Substitutions in a minibinder against a saccharopine dehydrogenase domain

This site asks one small protein to satisfy several kinds of chemistry at once: greasy side chains that need covering, charged ones that need water or a partner, and a strand edge whose backbone needs hydrogen bonds. The target is the saccharopine dehydrogenase NADP-binding domain-containing protein of Vagococcus fluvialis, possibly just one domain of it. All structures and binding effects here are computed, not measured.

Target sequence: MKNKLLIIGGHGAVGSIILKDLIRKGIPESKIVIAGRNKEKMAAFIKKEKLAIDYLTLDIHQPVDKEVLKDIRMILMCIDQVGTEFVSELINLKIDYVDIYS

Starting binder, 91 residues: MDELEEVVEALRKTRVKASPSAQELLEEFFEMYLRFLRETPPEKREEMERAFASLFASFIKLLLESPDGDPSPEDIERFLREAEEEFRRIQ

Here is the predicted structure of the unmutated complex.
Amino acid sequence: MKNKLLIIGGHGAVGSIILKDLIRKGIPESKIVIAGRNKEKMAAFIKKEKLAIDYLTLDIHQPVDKEVLKDIRMILMCIDQVGTEFVSELINLKIDYVDIYS
Amino acid sequence: MDELEEVVEALRKTRVKASPSAQELLEEFFEMYLRFLRETPPEKREEMERAFASLFASFIKLLLESPDGDPSPEDIERFLREAEEEFRRIQ
């Protein structure tokens, strides 16, 4: 069931502020996933902030496995990206996409 | 506070690929913010930026709670009214 928010770069400077505001406004932590290339940094961030969110290791410059995104309702892009292949795949999967860095 | 300023600058470049009504709402929200910011005294600028970031989170929450990311006209009107009230309170 597509019910989760994926925040790519959610442990970064911009992403973490948005993430915390969303939790403060009542979005359940169980519905939030962060993604990035460095699992150790994400795990450390989650532990430091005492969050009950999940994380995914993801490189937006590589083909993405559709199974990884099957539960994702919306993606917030909080890192700078180049190219449009990733966004095109999201449109095909009917995942809402919000690009904060452009 | 460098972090908040950075967040606000990034949020102003936000693009939404959800529904036409979501994109339109975001554009109206940004135009409203910019109008209030222009009339905001320097000593209140940080508070205005914090309000903008908080309201941006409310916008994302509204999209998540809306079928297909397509907020109703009533929800759009309510969001814009509440945003305007908050900006006016600070300005």

In the starting model, the binder's first helix lies against target Val14, Ile17, Ile100 and Tyr101. A short binder strand pairs with target Tyr97 and Asp99, and the third helix runs from target Asp21 and Lys25 toward Met74. Each candidate is compared with the parent sequence, meaning the best design so far. Residues belong to the binder unless assigned to the target.

The binder bearing p.Val7Ala and p.Leu64Phe is predicted to engage the target more tightly than the parent sequence does. Near the end of the third helix, Leu64 touches target Leu5 and Met74. Phe64 keeps both, extends to target Asn3, Lys4, Ile27, Lys31 and Arg73, and makes a backbone hydrogen bond to that arginine. In the first helix, Ala7 keeps target Val14 but releases Ile17. The broad ring plausibly fills space that leucine leaves open, although the pairing prevents separate credit. Both substitutions are carried forward.

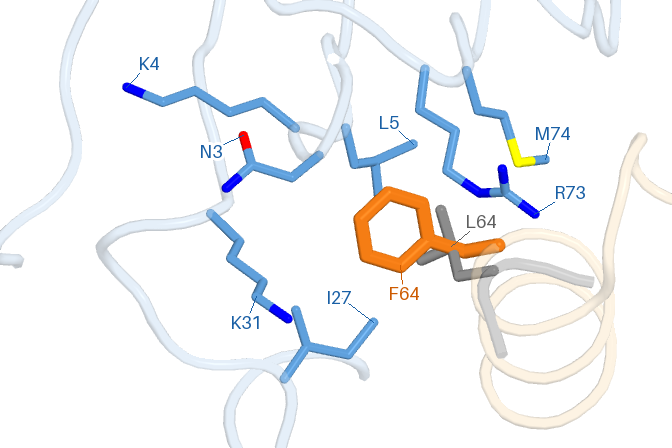
p.Leu64Phe, with the old side chain gray, the new one orange, and target residues including Leu5, Ile27 and Met74 blue. Each close-up shows one of several predicted models, with close polar atoms joined by dashes; the discussion ignores those that don't recur across predictions.

If p.Ser66Trp and p.Gly69Tyr are tested together, they should come out behind the parent sequence. Both lie in the loop after the third helix, where the backbone of Ser66 bonds to target Arg73 and that of Gly69 to target Asp96. Neither aromatic replacement holds a steady contact, and Lys17 loses its strand pairing with target Tyr97. The rings may unsettle the loop. The pair is dropped.

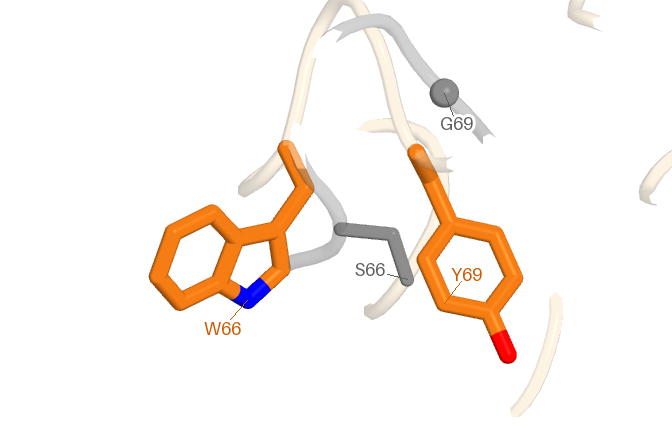
p.Gly69Tyr and p.Ser66Trp, with the old binder laid onto the new pose and no target residue close enough to draw.

Relative to the parent sequence, p.Ala10Met with p.Leu63Ser makes the predicted interaction weaker. Ala10, in the first helix, rests on target Tyr101, whereas the longer methionine finds no steady partner. Leu63 covers target Met74 from the third helix, but serine only grazes it and target Arg73. Either loss of nonpolar contact could explain the result, and neither substitution is kept.

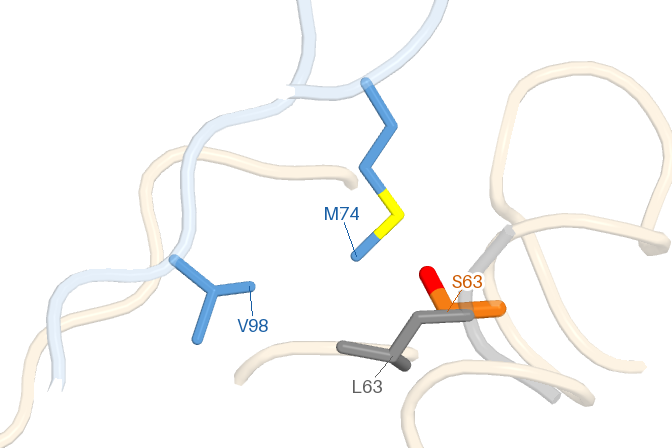
p.Leu63Ser beside target Met74 and Val98.

With p.Ala10Phe and p.Phe64Asp, predicted binding goes down sharply. The complex cannot be placed with confidence, so the new contacts are unknown. Burying a carboxylate against target Leu5, Ile27 and Met74 would probably be costly, and a ring may not fit where Ala10 meets target Tyr101. The parent sequence stays.

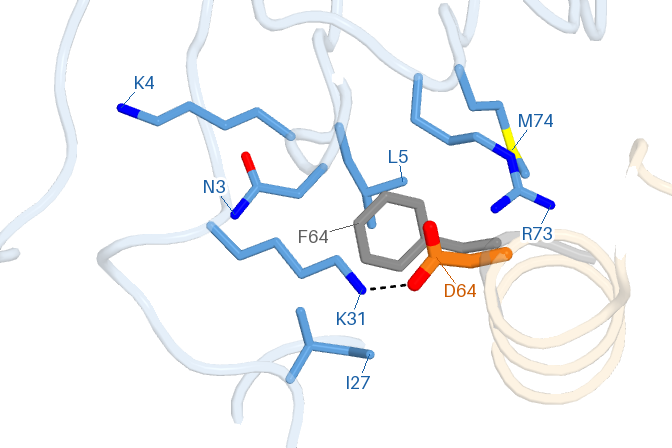
p.Phe64Asp with target residues including Leu5, Ile27, Arg73 and Met74.

Together, p.Val16Trp and p.Ser54Asp make modelled binding weaker. Val16 sits on target Val98 within the paired strands, while tryptophan loses that contact and just brushes target Tyr97. In the third helix, Asp54 trades serine's hydrogen bonds to target Lys25 for salt bridges with target Arg24 and Lys25, but also comes near the like charge of target Asp21. Repulsion or poorer strand packing may outweigh the bridges. Both are discarded.

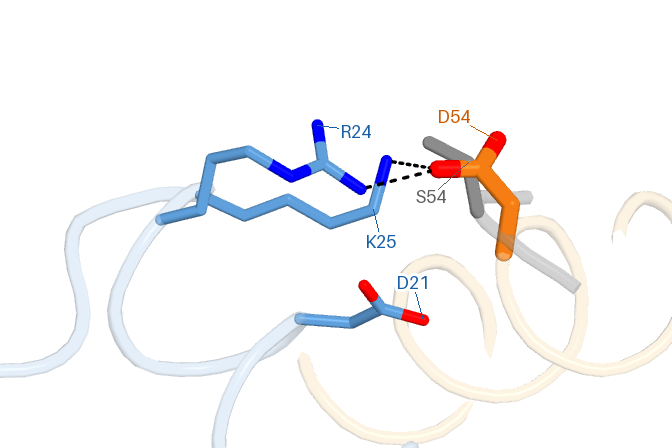
p.Ser54Asp near target Asp21, Arg24 and Lys25.

The binder bearing p.Glu3Asp and p.Leu55Glu is expected to engage the target more tightly than the parent sequence does. Leu55, in the third helix, has no steady target contact, whereas Glu55 forms a salt bridge with target Lys25. Arg50 also pairs with target Asp21, though close to target Arg24. At the start of the first helix, Asp3 remains as marginal as glutamate, skimming target Ala13 and Ile17. Charge pairing is the likelier source of the gain, and both substitutions join the parent sequence.

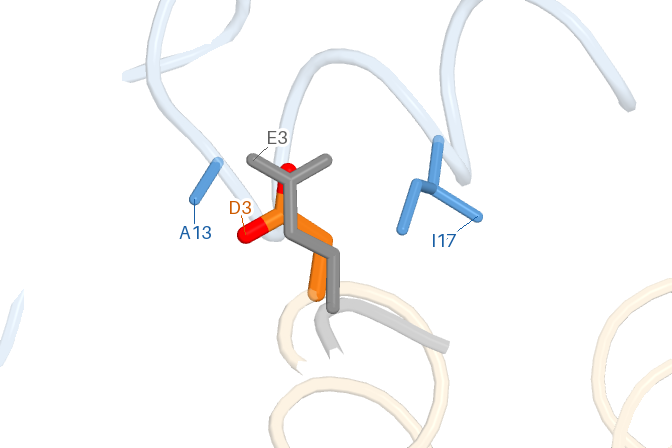
p.Glu3Asp near target Ala13 and Ile17.

If p.Arg50Met and p.Asp68Glu are tested, they should rank behind the parent sequence. Neutral methionine gives up the salt bridge from the third helix to target Asp21, and the bridge between Glu55 and target Lys25 disappears too. In the loop, Glu68 grazes target Arg73 and Asp96 just as aspartate does. The lost ion pairs may matter more than relief from repulsion by target Arg24. Neither change is retained.

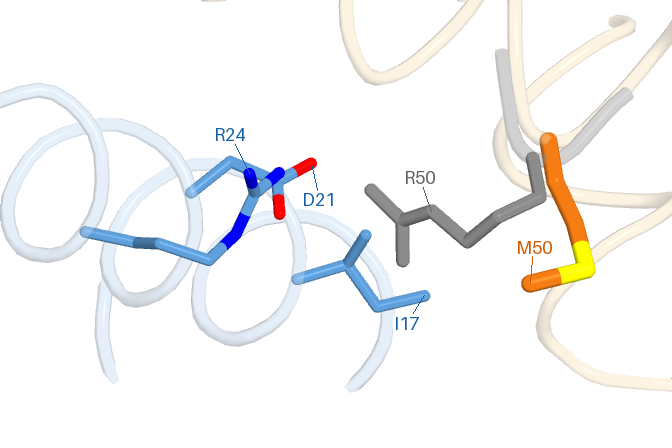
p.Arg50Met with target Ile17, Asp21 and Arg24.

Relative to the parent sequence, p.Thr14Ala with p.Lys17Asn makes the computed interaction stronger. Their own contacts hardly change: Ala14, in the loop before the strand, still touches target Ile100, and Asn17 keeps the packing and backbone pairing with target Tyr97. Nearby, Ala7 gains target Ile17 and Ala10 gains target Ile100, while Phe56 moves from target Ile100 to Val98. Smaller side chains may let the first helix settle closer, though the contacts do not establish this. Both are carried forward.

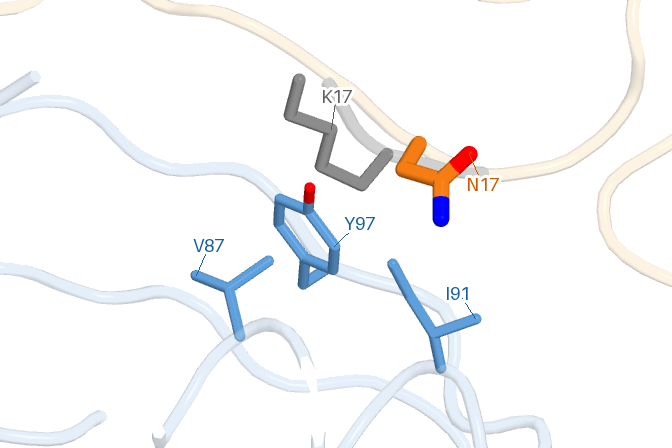
p.Lys17Asn with target Val87, Ile91 and Tyr97.

With p.Ala14Gly and p.Asn17Gln, predicted binding goes down. Gln17 preserves the strand pairing and reaches target Ile91, but Gly14 leaves target Ile100 and scarcely meets Asp99. Ala7, Ala10 and Leu11 each shed a nonpolar contact. Removing the methyl group may cost packing and make the loop too flexible. The pair is set aside.

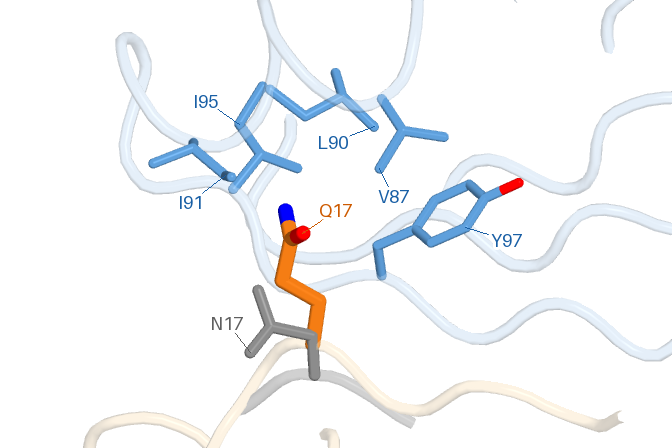
p.Asn17Gln with target residues including Ile91 and Tyr97.

Combining p.Arg15Lys and p.Ser54Ala makes modelled binding essentially no different. Lys15 keeps the strand's backbone bond to target Asp99 and adds contact with target Ser102. Ala54 loses the serine hydrogen bond to target Lys25, which suggests that this bond is dispensable, unless the two effects cancel. The parent sequence is unchanged.

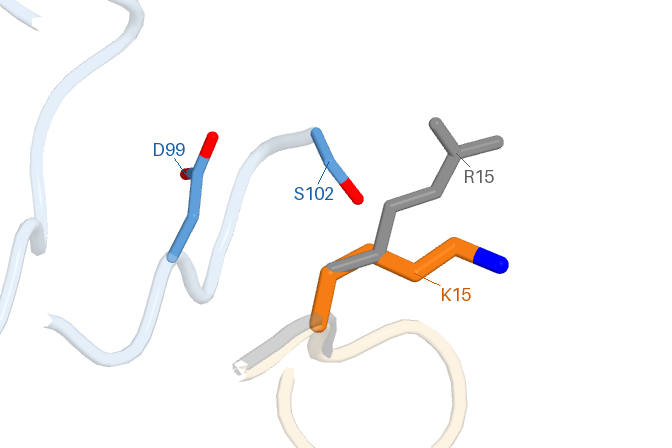
p.Arg15Lys beside target Asp99 and Ser102.

The binder bearing p.Val16Leu and p.Ala53Lys is predicted to engage the target far less tightly than the parent sequence does. Leu16 still touches target Val98, and Lys53, in the third helix, only skims target Ile17 and Asp21, without a salt bridge. The larger change is in the first helix, where Glu6 and Ala7 lose target Val14 and Ala7 also loses target Ile17. Added bulk at either position may pry that helix away. Both are dropped.

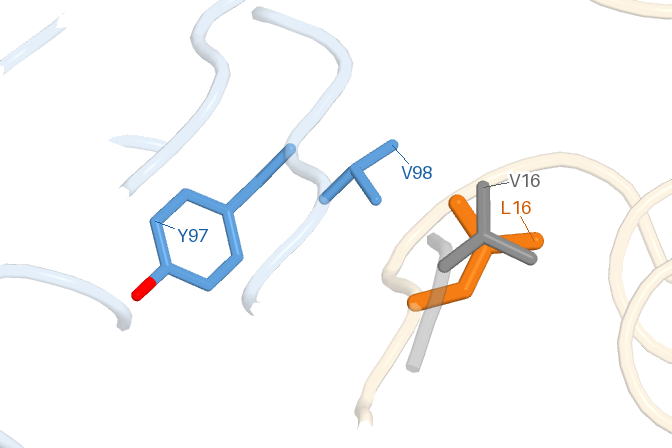
p.Val16Leu beside target Tyr97 and Val98.

If p.Arg15Asn and p.Ala18His are tested, they should come out about level with the parent sequence. Asn15 retains the backbone pairing with target Asp99 and adds a hydrogen bond to target Ser102. Just past the strand, His18 keeps alanine's contact with target Asp96 and bonds to the backbone of target Tyr97. Such bonds may do little more than replace bonds to water. Neither substitution is adopted.

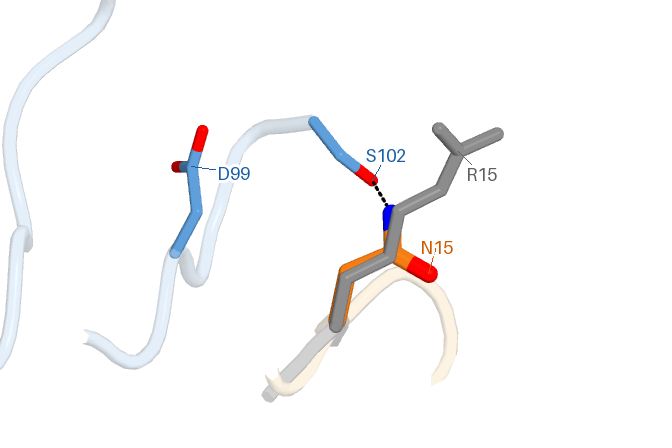
p.Arg15Asn beside target Asp99 and Ser102.

Relative to the parent sequence, p.Ala14Asp with p.Ala53Phe makes the predicted interaction weaker. The binder shifts on the target, and Asp14 leaves target Ile100 for Ile91. Where Ala53 only grazes target Asp21, Phe53 spreads over target Val14, Ile17, Ile18 and Ile100, while Glu6 and Ala7 lose their hold on that patch. The ring may compete with the first helix, and aspartate is a poor chemical match for isoleucine. The parent sequence stands.

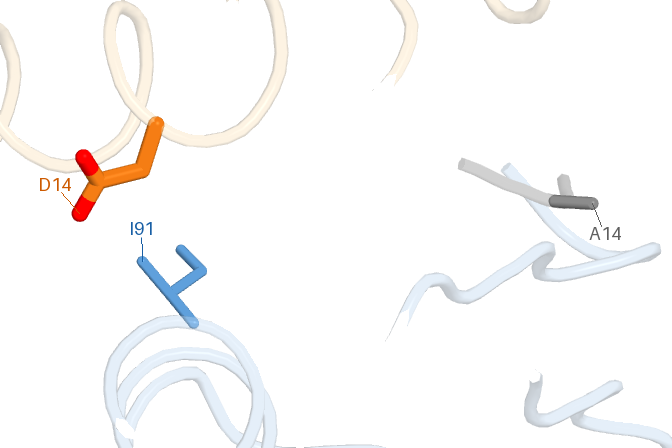
p.Ala14Asp near target Ile91, with the old binder laid onto the new pose.

With p.Asp3Leu and p.Asp68Val, computed binding goes down. Leu3 turns a glancing approach to target Ala13 and Ile17 into real packing, and Val68 stays peripheral to target Arg73 and Asp96. Ala10 loses target Ile100 and Ile60 changes partners, but the contacts offer no clear explanation. Both aspartates stay.

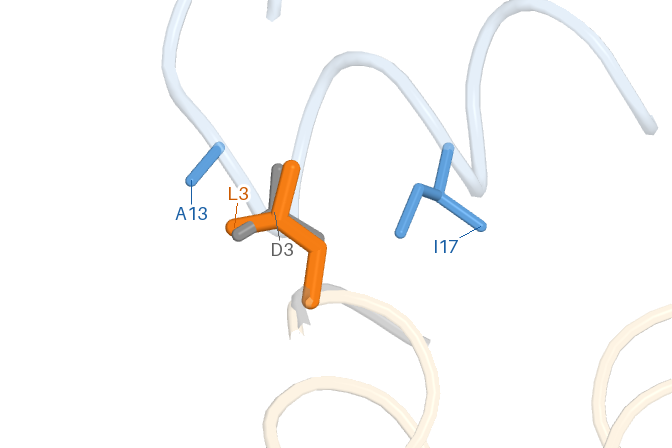
p.Asp3Leu beside target Ala13 and Ile17.

Together, p.Phe64Leu and p.Asp68Glu make predicted binding weaker. Leucine retreats to target Leu5 and Met74, with a backbone bond to target Arg73, giving up the ring's reach to target Asn3, Lys4, Ile27 and Lys31. Glu68 again makes only glancing contact. This supports the value of phenylalanine, although the loop substitution may share the cost. Neither is kept.

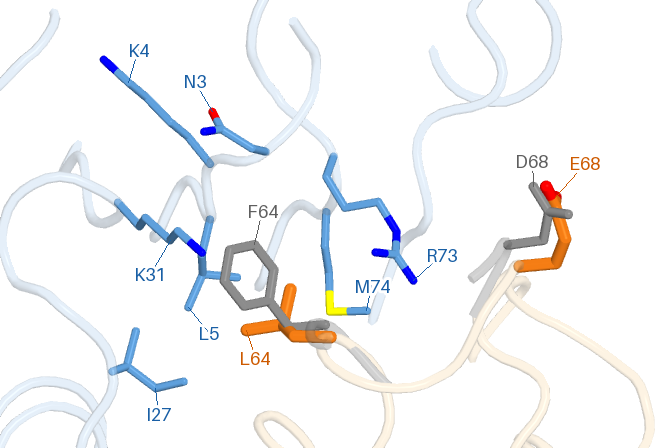
p.Phe64Leu and p.Asp68Glu with target residues including Leu5, Ile27, Arg73 and Met74.

The binder bearing p.Ala14His and p.Asp68Glu is expected to engage the target much less tightly than the parent sequence does. His14 keeps target Ile100 and adds a hydrogen bond to the backbone of target Asp99, while Glu68 remains marginal. However, Glu6 and Ala7 come off target Val14, and Ala7 off target Ile17. The imidazole may be too large for the first helix to stay seated. Both are discarded.

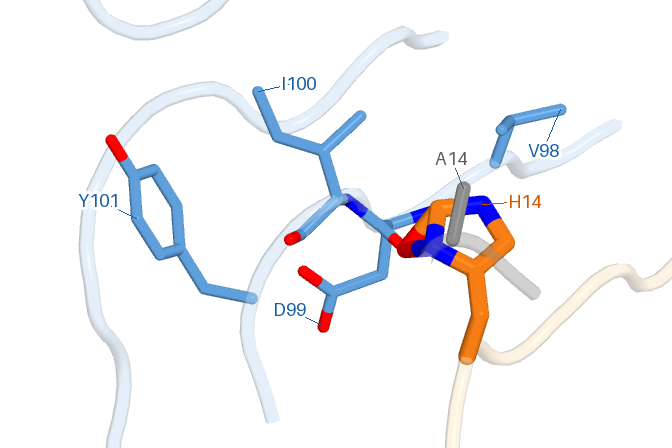
p.Ala14His with target Val98, Asp99, Ile100 and Tyr101.

If p.Lys13Ala and p.Ser66Asp are tested, they should fall behind the parent sequence. Ala13, at the end of the first helix, keeps the backbone bond to target Ser102, and Asp66 keeps the one to target Arg73 without forming a salt bridge. Ala10 loses target Ile100 and the third helix repacks somewhat, but the cause is unclear. The pair is not retained.

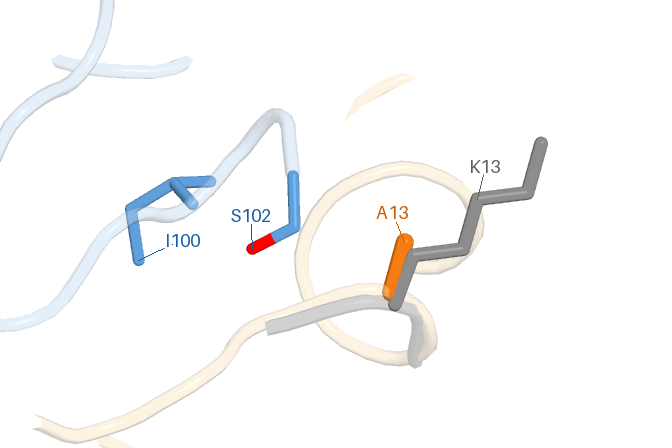
p.Lys13Ala near target Ile100 and Ser102.

Relative to the parent sequence, p.Arg15Lys with p.Gly69Arg makes the modelled interaction neither appreciably stronger nor weaker. Lys15 again pairs with target Asp99 and touches Ser102. Unlike the barely engaged glycine, Arg69 lies against target Arg73, Met74 and Asp96, forming a salt bridge with the aspartate. Repulsion from target Arg73 may cancel that attraction. Neither substitution is carried forward.

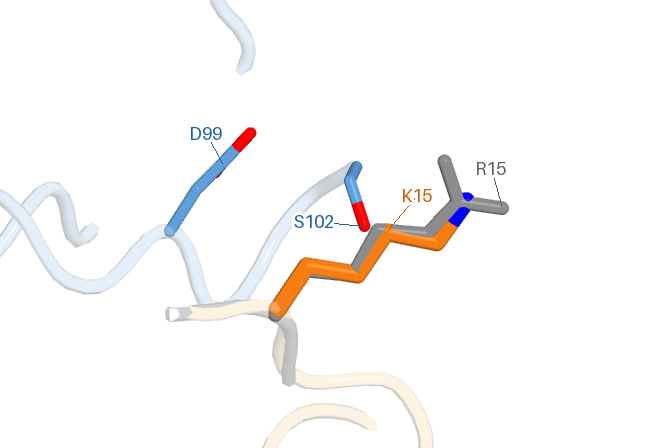
p.Arg15Lys with target Asp99 and Ser102.

The best design overall carries p.Glu3Asp, p.Val7Ala, p.Thr14Ala, p.Lys17Asn, p.Leu55Glu and p.Leu64Phe. It is predicted to bind far better than the starting binder, with a confidently modelled interface.

Final sequence: MDDLEEAVEALRKARVNASPSAQELLEEFFEMYLRFLRETPPEKREEMERAFASEFASFIKLLFESPDGDPSPEDIERFLREAEEEFRRIQ

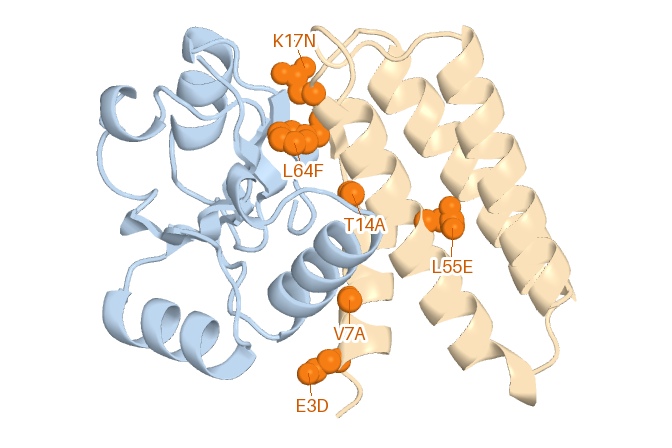
The whole final complex, with the target pale blue, the binder pale orange and side chains that differ from the start as orange spheres.

Because the substitutions come in pairs, preferences at single positions remain inferences. The predictions favor phenylalanine at binder position 64, spanning target Leu5, Ile27 and Met74, with nonpolar Ile60 and Leu63 alongside. They also favor a first helix seated on target Val14, Ile17, Ile100 and Tyr101, with alanine at positions 7, 10 and 14 and at position 53 on the third helix. The strand pairs with target Tyr97 and Asp99 through its backbone: position 15 tolerates arginine, lysine or asparagine, while valine is preferred at 16 and asparagine at 17. Arg50 and Glu55 supply opposite charges for target Asp21 and Lys25.

The predictions disfavor bulk at positions 10, 14, 16 and 53, glycine or aspartate at 14, polar replacements at 63 and 64, and aromatic rings in the loop at 66 and 69. Every candidate that replaces Ser66 or Asp68 also falls behind, so both are best left alone. Above all, the models argue against adding a local contact at the price of lifting the first helix off the target.